Target: 7,8-dihydroneopterin aldolase from an Armatimonadota bacterium.

Target sequence: MNTSIDCLQRIEGVVPIHTDRIIIKGMQFYGHHGCTPSERKLGQQIIVDVAMSLDLSRAGESDSLRHTVNYVSVYELVRESVTENQYRLIESLAARIADSILRNFKAVNSVDVEVRKVNPPVGGIVDWVAVQMTRKREDSI

Starting minibinder: MSLAEELVELFKRDPRAFLRETHRLALEAADKADPEFIKRFGALSIRVYEYAKRGSDIEPYLPYVREMARALERLI

In silico complex, binder last:
Amino acid sequence: MNTSIDCLQRIEGVVPIHTDRIIIKGMQFYGHHGCTPSERKLGQQIIVDVAMSLDLSRAGESDSLRHTVNYVSVYELVRESVTENQYRLIESLAARIADSILRNFKAVNSVDVEVRKVNPPVGGIVDWVAVQMTRKREDSI
Amino acid sequence: MSLAEELVELFKRDPRAFLRETHRLALEAADKADPEFIKRFGALSIRVYEYAKRGSDIEPYLPYVREMARALERLI
């Protein structure tokens, strides 16, 4: 029973990957991103969620920070990205965050980023506009 | 009623609407805003947003709301 499933995955070159996650939700900052000079000058509240996919089994067994990603360090990287940069598009901000996480935390296989712009100047009543972005570490080519 | 008084009453009724309206007005007047206004407006907005999210005792927030409303009125 169990051997047939394992055999198929091995033959196809596919190994089931345990995709644990570290999540930092609701990181709140004030940022100066926007398409117009007035929007960049005034700024608005920016809220960021990050979910990092990695294998946490070793950290769970060892109880060692060496075997995981320090989420305090991730928080500071996100804060710097939001508060010390100015982008026209929150898509660019989201890409910067995702790419910076992959570059600085090699154990992370995939990162999901959501950037929310609170009270966006869209001419109507909305709570926020958001972009969601995924970046995966590519080990081929 | 003055603009500042209208905004304070809006906050009491609907803190999210207060944040939207004050941001809209500040954006329209952004060319007049100096760096100190921008820094203070941003800081006050964050405090008011935390109130709007949590729904706590309003009294500690009213001085900040009045400050934000008065500063915006003077800018416009």
């Amino acid at each position: 029973m169990n051997t047939s499933i394992d055999c198929l995955q091995r033959i196809e070159g596919v190994v089931p990957i345990h995709t644990d996650r570290i999540i930092i939700k609701g990181m709140q900052f004030y940022g100066h991103h926007g398409c117009t000079p007035s929007e960049r000058k005034l700024g608005q509240q920016i809220i960021v969620d990050v979910a990092m996919s990695l294998d946490l089994s070793r950290a769970g067994e060892s109880d060692s920070l060496r075997h995981t990603v320090n989420y305090v360090s991730v928080y500071e990287l996100v804060r710097e990205s939001v508060t010390e940069n100015q982008y026209r598009l929150i898509e660019s901000l989201a890409a910067r965050i995702a790419d910076s996480i992959l570059r600085n935390f090699k154990a992370v296989n995939s990162v999901d980023v959501e950037v929310r712009k609170v009270n966006p100047p869209v001419g109507g009543i909305v709570d926020w506009v958001a972009v969601q972005m995924t970046r995966k570490r590519e080990d081929s080519i | 009623m003055s603009l500042a008084e209208e905004l304070v009453e809006l906050f009491k009724r609907d803190p999210r609407a207060f944040l939207r309206e004050t941001h809209r007005l500040a954006l329209e007047a952004a060319d007049k805003a100096d760096p100190e206004f921008i820094k203070r407006f941003g800081a006050l907005s964050i405090r008011v947003y935390e109130y709007a999210k949590r729904g706590s005792d309003i009294e500690p927030y009213l001085p900040y709301v009045r400050e934000m409303a008065r500063a915006l009125e003077r800018l416009i």

All structures and binding effects here are computed predictions, not measurements.

## Trial 1

Q: With isoleucine 38 to valine and serine 45 to threonine, is the binder predicted to bind better or worse than at the start?

A: Neither; about the same. Both sit in the binder's third helix. Ile38 rests against target Lys41 and Leu42, which the shorter valine only grazes. Ser45 just brushes target Gln45, whereas threonine, with its extra methyl, meets target Tyr30. A loss and a gain may cancel. Neither replacement is kept.

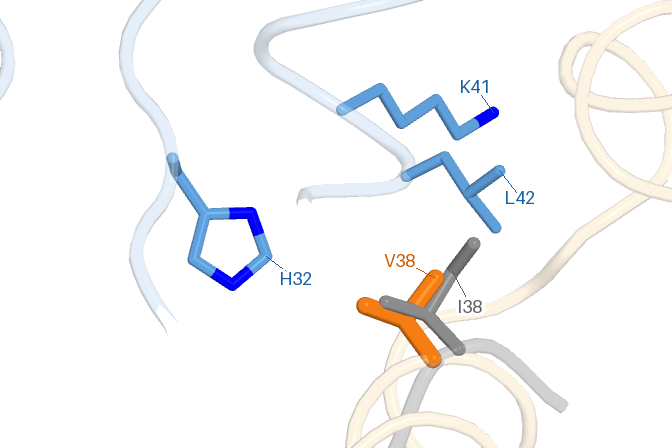
Binder isoleucine 38 to valine (old side chain gray, new orange), with target His32, Lys41 and Leu42 in blue. Each close-up shows one of several predicted models, with close polar atoms joined by dashes; the text goes by what most predictions agree on, which may be fewer bonds.

## Trial 2

Q: Are serine 45 to threonine and lysine 53 to glutamate worth pursuing for predicted binding?

A: Yes, this variant is predicted to bind better. Thr45 again meets target Tyr30, and binder Ile46 gains target Gln45. Further along the third helix, Lys53 grazes target Gln28, while glutamate finds no steady partner. The threonine contact or the reversed charge could be responsible. Both replacements are carried forward in the best design so far.

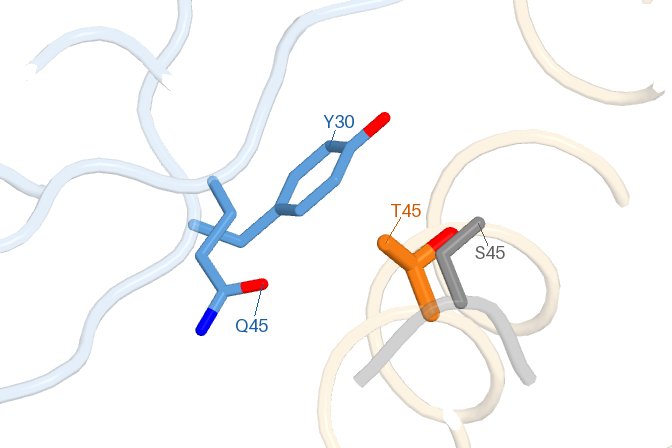
Binder serine 45 to threonine, with target Tyr30 and Gln45.

## Trial 3

Q: Do leucine 19 to phenylalanine and alanine 33 to isoleucine weaken or strengthen the modelled association?

A: They weaken it greatly in the model and are discarded. Phe19, in the second helix, makes a backbone hydrogen bond to target Asn119, which leucine only brushes. In the following loop, Ile33 keeps alanine's backbone bond to target Lys41 and adds packing against Lys41 and Leu42. However, binder Ile38 loses target Leu42 and binder Tyr49 loses target Gln28, so the added bulk may displace existing contacts.

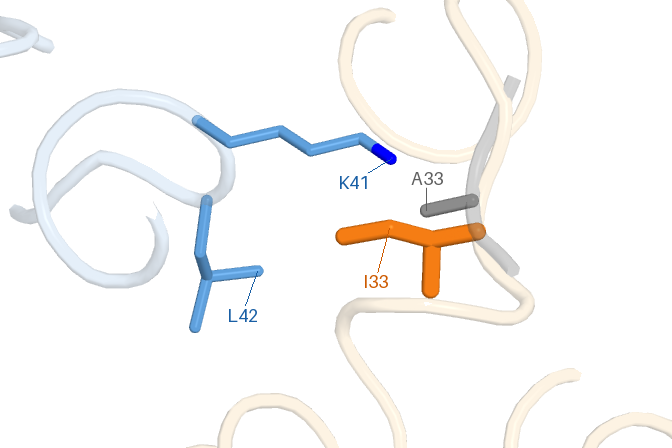
Binder alanine 33 to isoleucine, with target Lys41 and Leu42.

## Trial 4

Q: Suppose arginine 20 to glutamate and alanine 33 to arginine were present. Would predicted binding be poorer?

A: Yes, far poorer, and both are dropped. The model cannot place this binder reliably. Arg20, in the second helix, normally lies against target Ile125, and glutamate might be repelled by nearby target Asp127. Arg33 could bring unwelcome bulk and positive charge to target Lys41. Without a dependable structure, both ideas are conjecture.

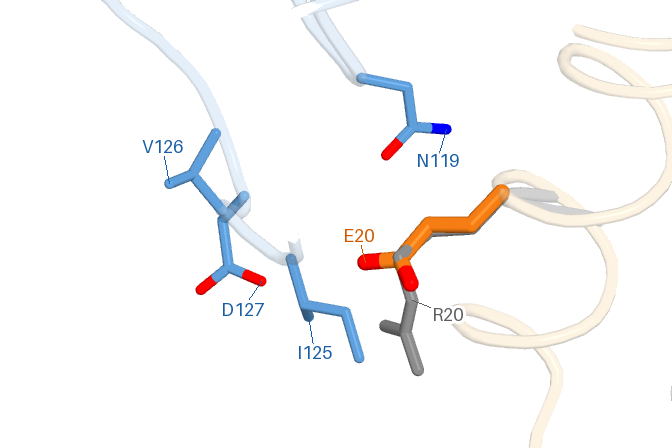
Binder arginine 20 to glutamate, overlaid on the earlier design's pose, with target Asn119, Ile125, Val126 and Asp127.

## Trial 5

Q: With arginine 20 to isoleucine and isoleucine 46 to tyrosine, is predicted binding better or worse?

A: Much worse than for the best design so far, which stands. Ile20 preserves the contact with target Ile125 but removes a charge. Binder Ile46 sits against target Phe29 and Gln45, whereas tyrosine only skims target Gln28 and Gln45. The rigid ring may fit poorly, though either replacement could be costly.

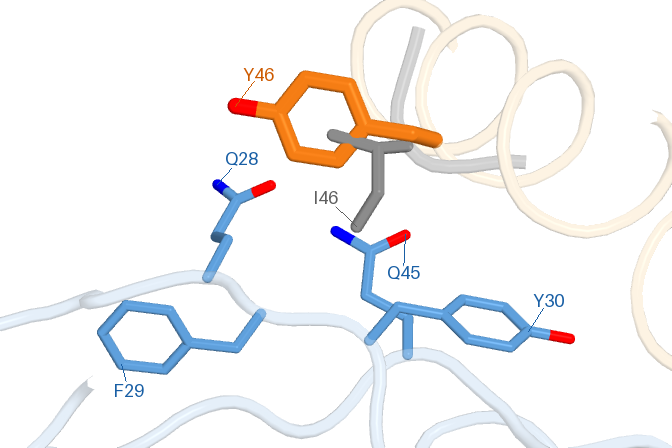
Binder isoleucine 46 to tyrosine, with target Gln28, Phe29, Tyr30 and Gln45.

## Trial 6

Q: Are alanine 43 to glutamate and isoleucine 46 to leucine worth pursuing?

A: Not for binding, which is predicted to be about unchanged. Binder position 43, in the third helix, has no steady target contact either way. Leu46 keeps target Phe29 and Gln45 and adds Tyr30, perhaps because it branches farther from the backbone. The extra contact brings no evident benefit, and the pair is set aside.

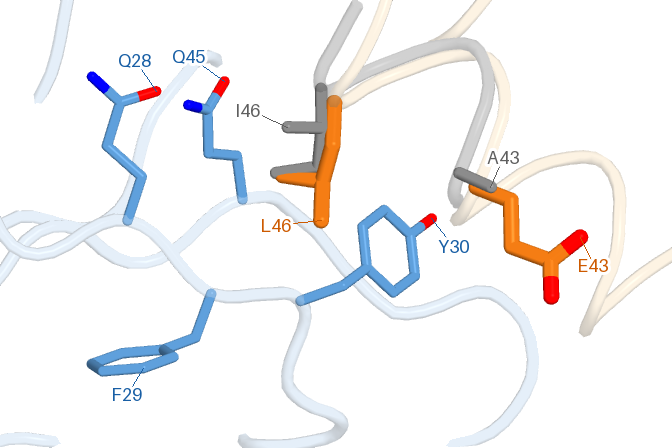
Binder isoleucine 46 to leucine and alanine 43 to glutamate, with target Gln28, Phe29, Tyr30 and Gln45.

## Trial 7

Q: Do isoleucine 46 to leucine and aspartate 57 to glycine weaken or strengthen the modelled association?

A: Neither, according to the model. Leu46 again adds target Tyr30. Binder position 57, in the loop after the third helix, has no lasting target contact as aspartate or glycine. Both replacements seem tolerated, but neither is adopted.

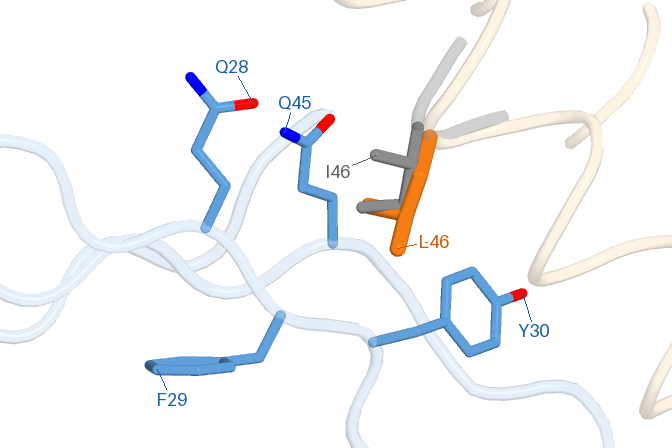
Binder isoleucine 46 to leucine, with target Gln28, Phe29, Tyr30 and Gln45.

## Trial 8

Q: Suppose arginine 16 to methionine and threonine 45 to valine were present. Would predicted binding be poorer?

A: No, about as good as before. Neither residue at binder position 16, in the second helix, engages the target steadily. Val45 meets target Tyr30 just as threonine does. The two are similarly shaped, so this contact probably depends on shape more than on the hydroxyl. The best design so far stays.

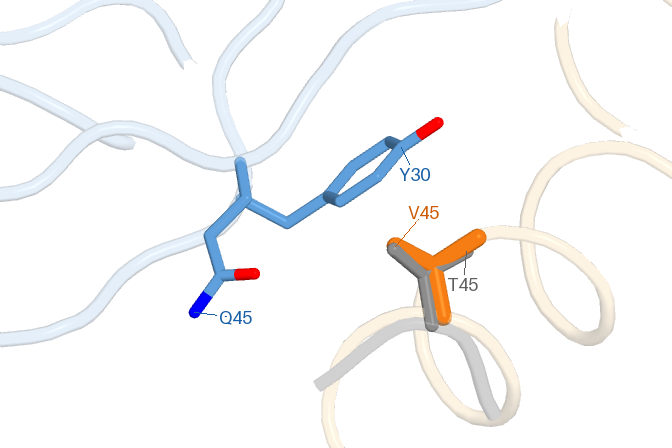
Binder threonine 45 to valine, with target Tyr30 and Gln45.

## Trial 9

Q: With arginine 16 to glutamate and arginine 20 to alanine, is predicted binding better or worse?

A: Worse than for the best design so far, so both are dropped. Binder position 16 still has no steady partner. Ala20 gives up target Ile125 and only grazes target Asn119. That lost packing is a plausible cause, although the pair also makes the binder more negative near target Asp127.

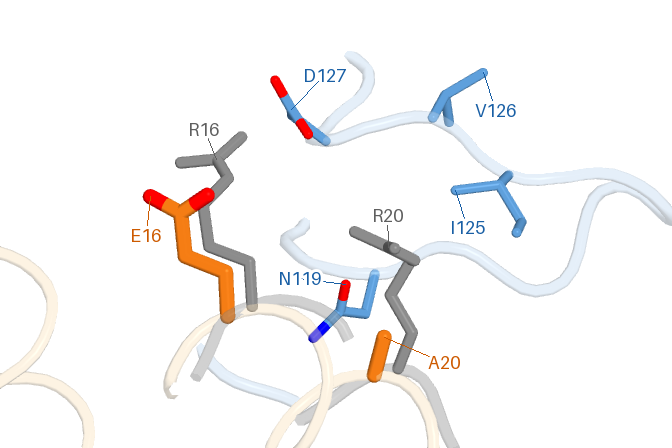
Binder arginine 20 to alanine and arginine 16 to glutamate, with target Asn119, Ile125, Val126 and Asp127.

## Trial 10

Q: Are histidine 23 to methionine and alanine 26 to serine worth pursuing?

A: Not for binding; the prediction hardly moves, and neither is kept. In the second helix, His23 touches target Leu42 and hydrogen-bonds to the backbone of target Gly43. Methionine trades both for target Asn119, while Ser26 retains alanine's contact with target Leu42. Elsewhere, binder Leu19 and Leu27 gain contacts as binder Ile38, Thr45 and Tyr49 lose some, which may balance out.

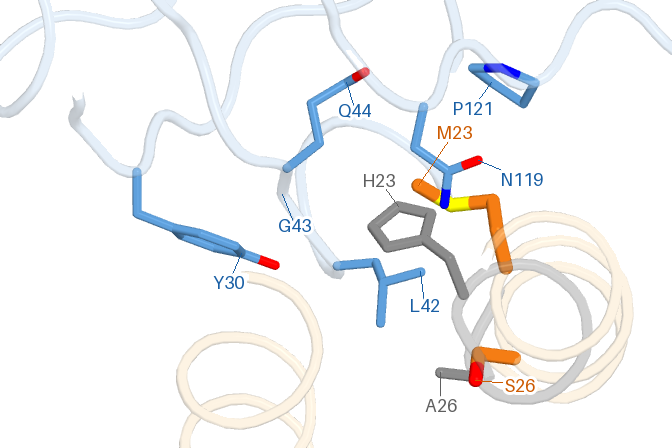
Binder histidine 23 to methionine and alanine 26 to serine, with target Tyr30, Leu42, Gly43 and Asn119.

## Trial 11

Q: Do alanine 33 to tryptophan and tyrosine 49 to threonine weaken or strengthen the modelled association?

A: They weaken it sharply in the model and are discarded. Tyr49, in the third helix, spans the target's strand residues Gln28, Gln45, Ile47 and Val118; threonine reaches only Gln45. Trp33 lies against target Ser38, Lys41 and Leu42, but binder positions 30 and 33 both lose their backbone bonds to Lys41. Either disruption could account for the drop.

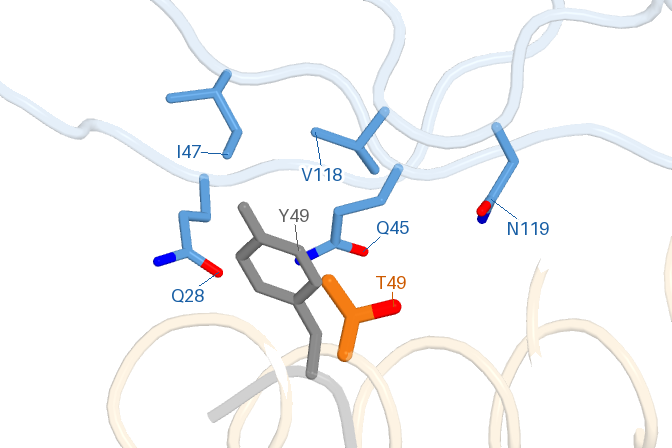
Binder tyrosine 49 to threonine, with target Gln28, Gln45, Ile47 and Val118.

## Trial 12

Q: Suppose tyrosine 49 to isoleucine and arginine 54 to glutamate were present. Would predicted binding be poorer?

A: Yes, far poorer, and neither is kept. Like threonine, Ile49 retains only target Gln45, which suggests that a hydrophobic side chain needs the ring's reach here. In the same helix, Glu54 loses arginine's faint touch on target Gln28, and its opposite charge may also contribute.

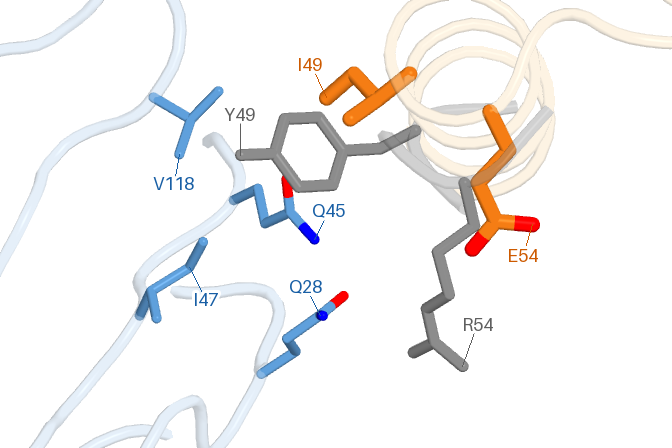
Binder tyrosine 49 to isoleucine and arginine 54 to glutamate, with target Gln28, Gln45, Ile47 and Val118.

## Trial 13

Q: With arginine 20 to lysine and isoleucine 46 to leucine, is predicted binding better or worse?

A: Worse than for the best design so far, which stands. Lys20 leaves target Ile125 and hydrogen-bonds to the backbone of target Val118, Val126 and Asp127, while binder Leu27 loses target Pro121. Leu46 adds target Tyr30 as before. Since leucine was tolerated earlier, lysine is the likelier cause: positive charge alone does not seem to substitute for arginine.

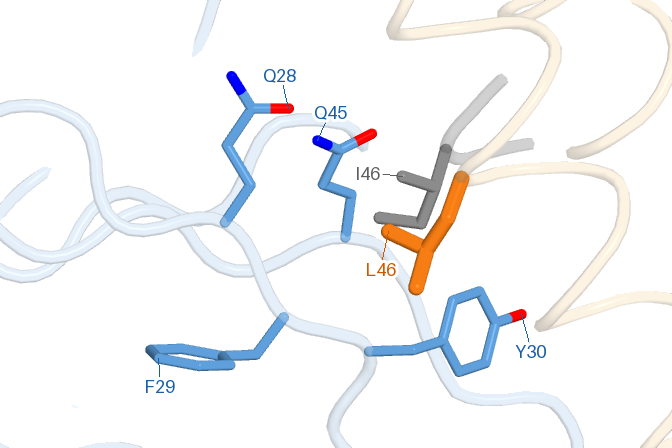
Binder isoleucine 46 to leucine, with target Gln28, Phe29, Tyr30 and Gln45.

## Trial 14

Q: Are isoleucine 46 to leucine and leucine 72 to valine worth pursuing for predicted binding?

A: Yes, this variant is predicted to bind better and becomes the best design so far. Leu46 covers target Phe29, Tyr30 and Gln45. Binder Arg20 gains target Asn119, while binder Tyr49 loses target Val118. Position 72, in the fourth helix, has no steady target contact before or after. Leu46 brought no gain in earlier pairings, so Val72 may help through the binder's own packing, but the contacts do not settle this.

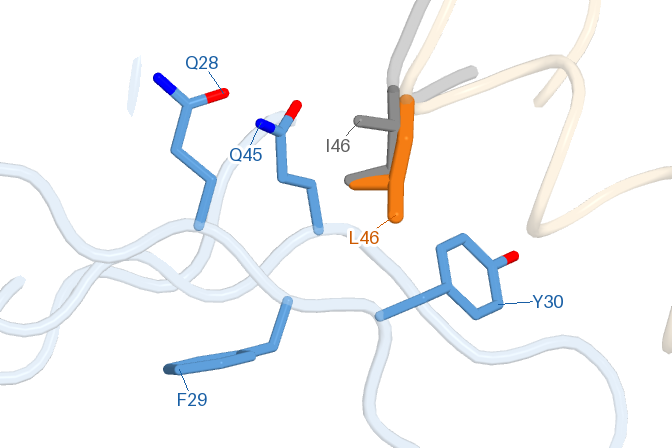
Binder isoleucine 46 to leucine, with target Gln28, Phe29, Tyr30 and Gln45.

## Trial 15

Q: Do alanine 33 to valine and arginine 47 to isoleucine weaken or strengthen the modelled association?

A: They weaken it in the model and are dropped. Val33 keeps the backbone bond to target Lys41 and also presses against that residue. Position 47, in the third helix, has no steady partner either way. Binder Ile38 loses target Leu42 and binder Leu46 loses target Tyr30, perhaps because the binder shifts.

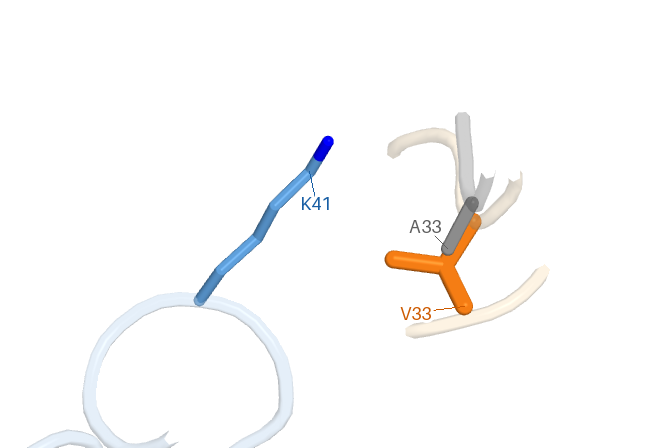
Binder alanine 33 to valine, with target Lys41.

## Trial 16

Q: Suppose alanine 33 to valine and aspartate 57 to glycine were present. Would predicted binding be poorer?

A: Yes, poorer, so neither is adopted. Val33 keeps its backbone bond to target Lys41, but binder Ile38 again loses target Leu42, even as binder Tyr49 regains target Val118. Gly57 makes no steady contact and was tolerated earlier. That points to valine, and suggests this loop position has little room beyond alanine.

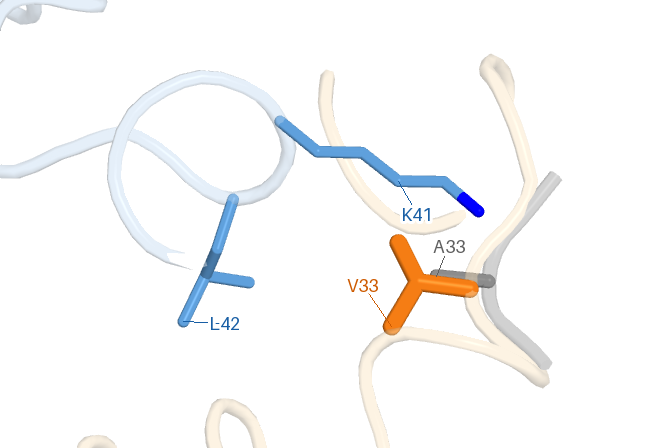
Binder alanine 33 to valine, with target Lys41 and Leu42.

## Trial 17

Q: With alanine 30 to tryptophan and phenylalanine 41 to glutamate, is predicted binding better or worse?

A: Far worse than for the best design so far, and both are discarded. No reliable bound arrangement emerges. Ala30, in the second helix, nestles against target Ser38 and makes a backbone bond to target Lys41, so tryptophan may not fit. Phe41, in the third helix, covers target Leu42, a hydrophobic partner probably ill suited to glutamate.

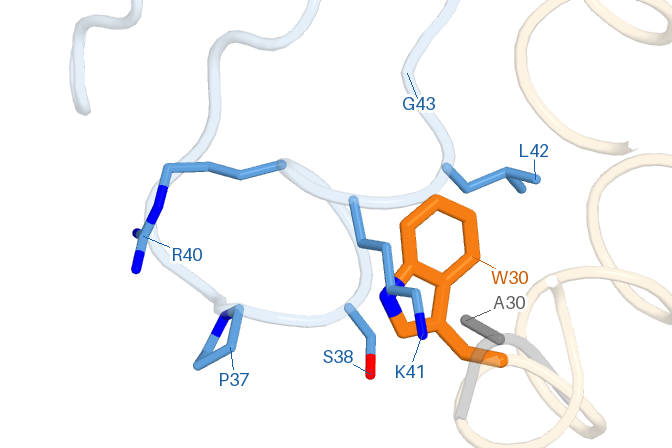
Binder alanine 30 to tryptophan, overlaid on the earlier design's pose, with target Ser38, Lys41 and Leu42.

## Trial 18

Q: Are isoleucine 38 to tyrosine and leucine 46 to methionine worth pursuing for predicted binding?

A: No, this variant is predicted to bind worse and is dropped. Tyr38 still meets target Lys41 and Leu42, and Met46 adds target Gln28 to leucine's partners. Binder Asp31 gains a salt bridge to target Lys41, but the backbone bonds from binder Ala30 and Ala33 to that lysine disappear. The new contacts apparently fail to compensate.

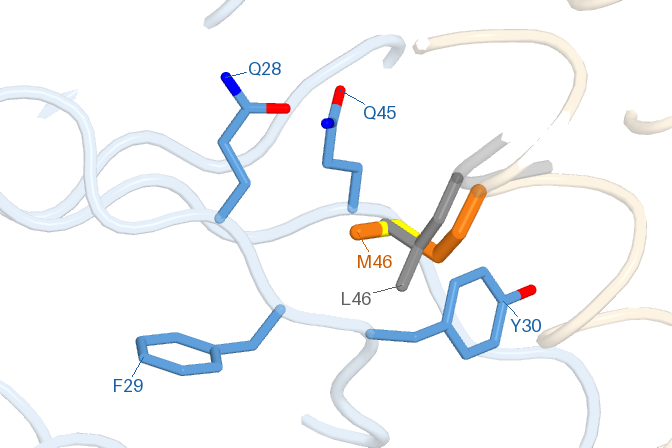
Binder leucine 46 to methionine, with target Gln28, Phe29, Tyr30 and Gln45.

## Trial 19

Q: Do phenylalanine 41 to histidine and leucine 46 to tyrosine weaken or strengthen the modelled association?

A: They weaken it greatly in the model, and neither is kept. His41 still meets target Leu42, though with a more polar ring. Tyr46 rests on target Gln28 and abandons Phe29, Tyr30 and Gln45. This echoes trial 5 and suggests a poor fit for tyrosine, although histidine may share the blame.

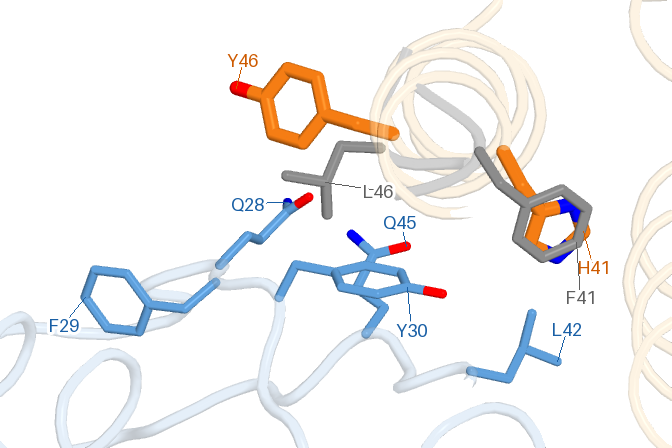
Binder leucine 46 to tyrosine and phenylalanine 41 to histidine, with target Gln28, Phe29, Tyr30, Leu42 and Gln45.

## What the predictions favor

The best design overall comes from trial 14. It carries serine 45 to threonine, isoleucine 46 to leucine, lysine 53 to glutamate and leucine 72 to valine. It is predicted to bind far better than the starting design, with a confidently modelled interface in which binder Glu53 now hydrogen-bonds to target Gln28.

Final sequence: MSLAEELVELFKRDPRAFLRETHRLALEAADKADPEFIKRFGALTLRVYEYAERGSDIEPYLPYVREMARAVERLI

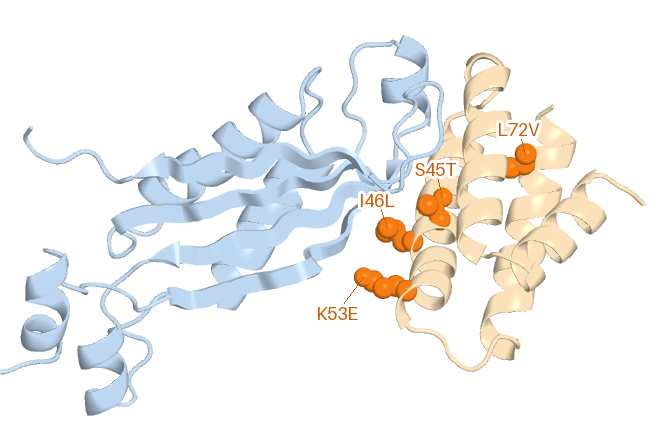
The whole final complex, with the target pale blue, the binder pale orange and side chains that differ from the start as orange spheres.

Around the target's Lys41 and Leu42, the predictions favor a close, largely hydrophobic fit. Binder Ala26, Leu27, Ile38 and Phe41 surround Leu42, while small Ala30 and Ala33 make backbone bonds to Lys41.

Against the target's strands, they favor a small branched residue at binder position 45 for target Tyr30, leucine or isoleucine at 46 for target Phe29 and Gln45, and the broad ring of Tyr49 across target Gln28, Gln45 and Ile47. Beside target Asn119 and Ile125, they favor arginine at binder position 20.

Because every replacement was tried in a pair, the cautions are inferences. The predictions argue against enlarging binder positions 30 or 33, putting polar residues at 41 or tyrosine at 46, shortening Tyr49 and replacing Arg20. They also give little reason to add contacts at the expense of those already in place.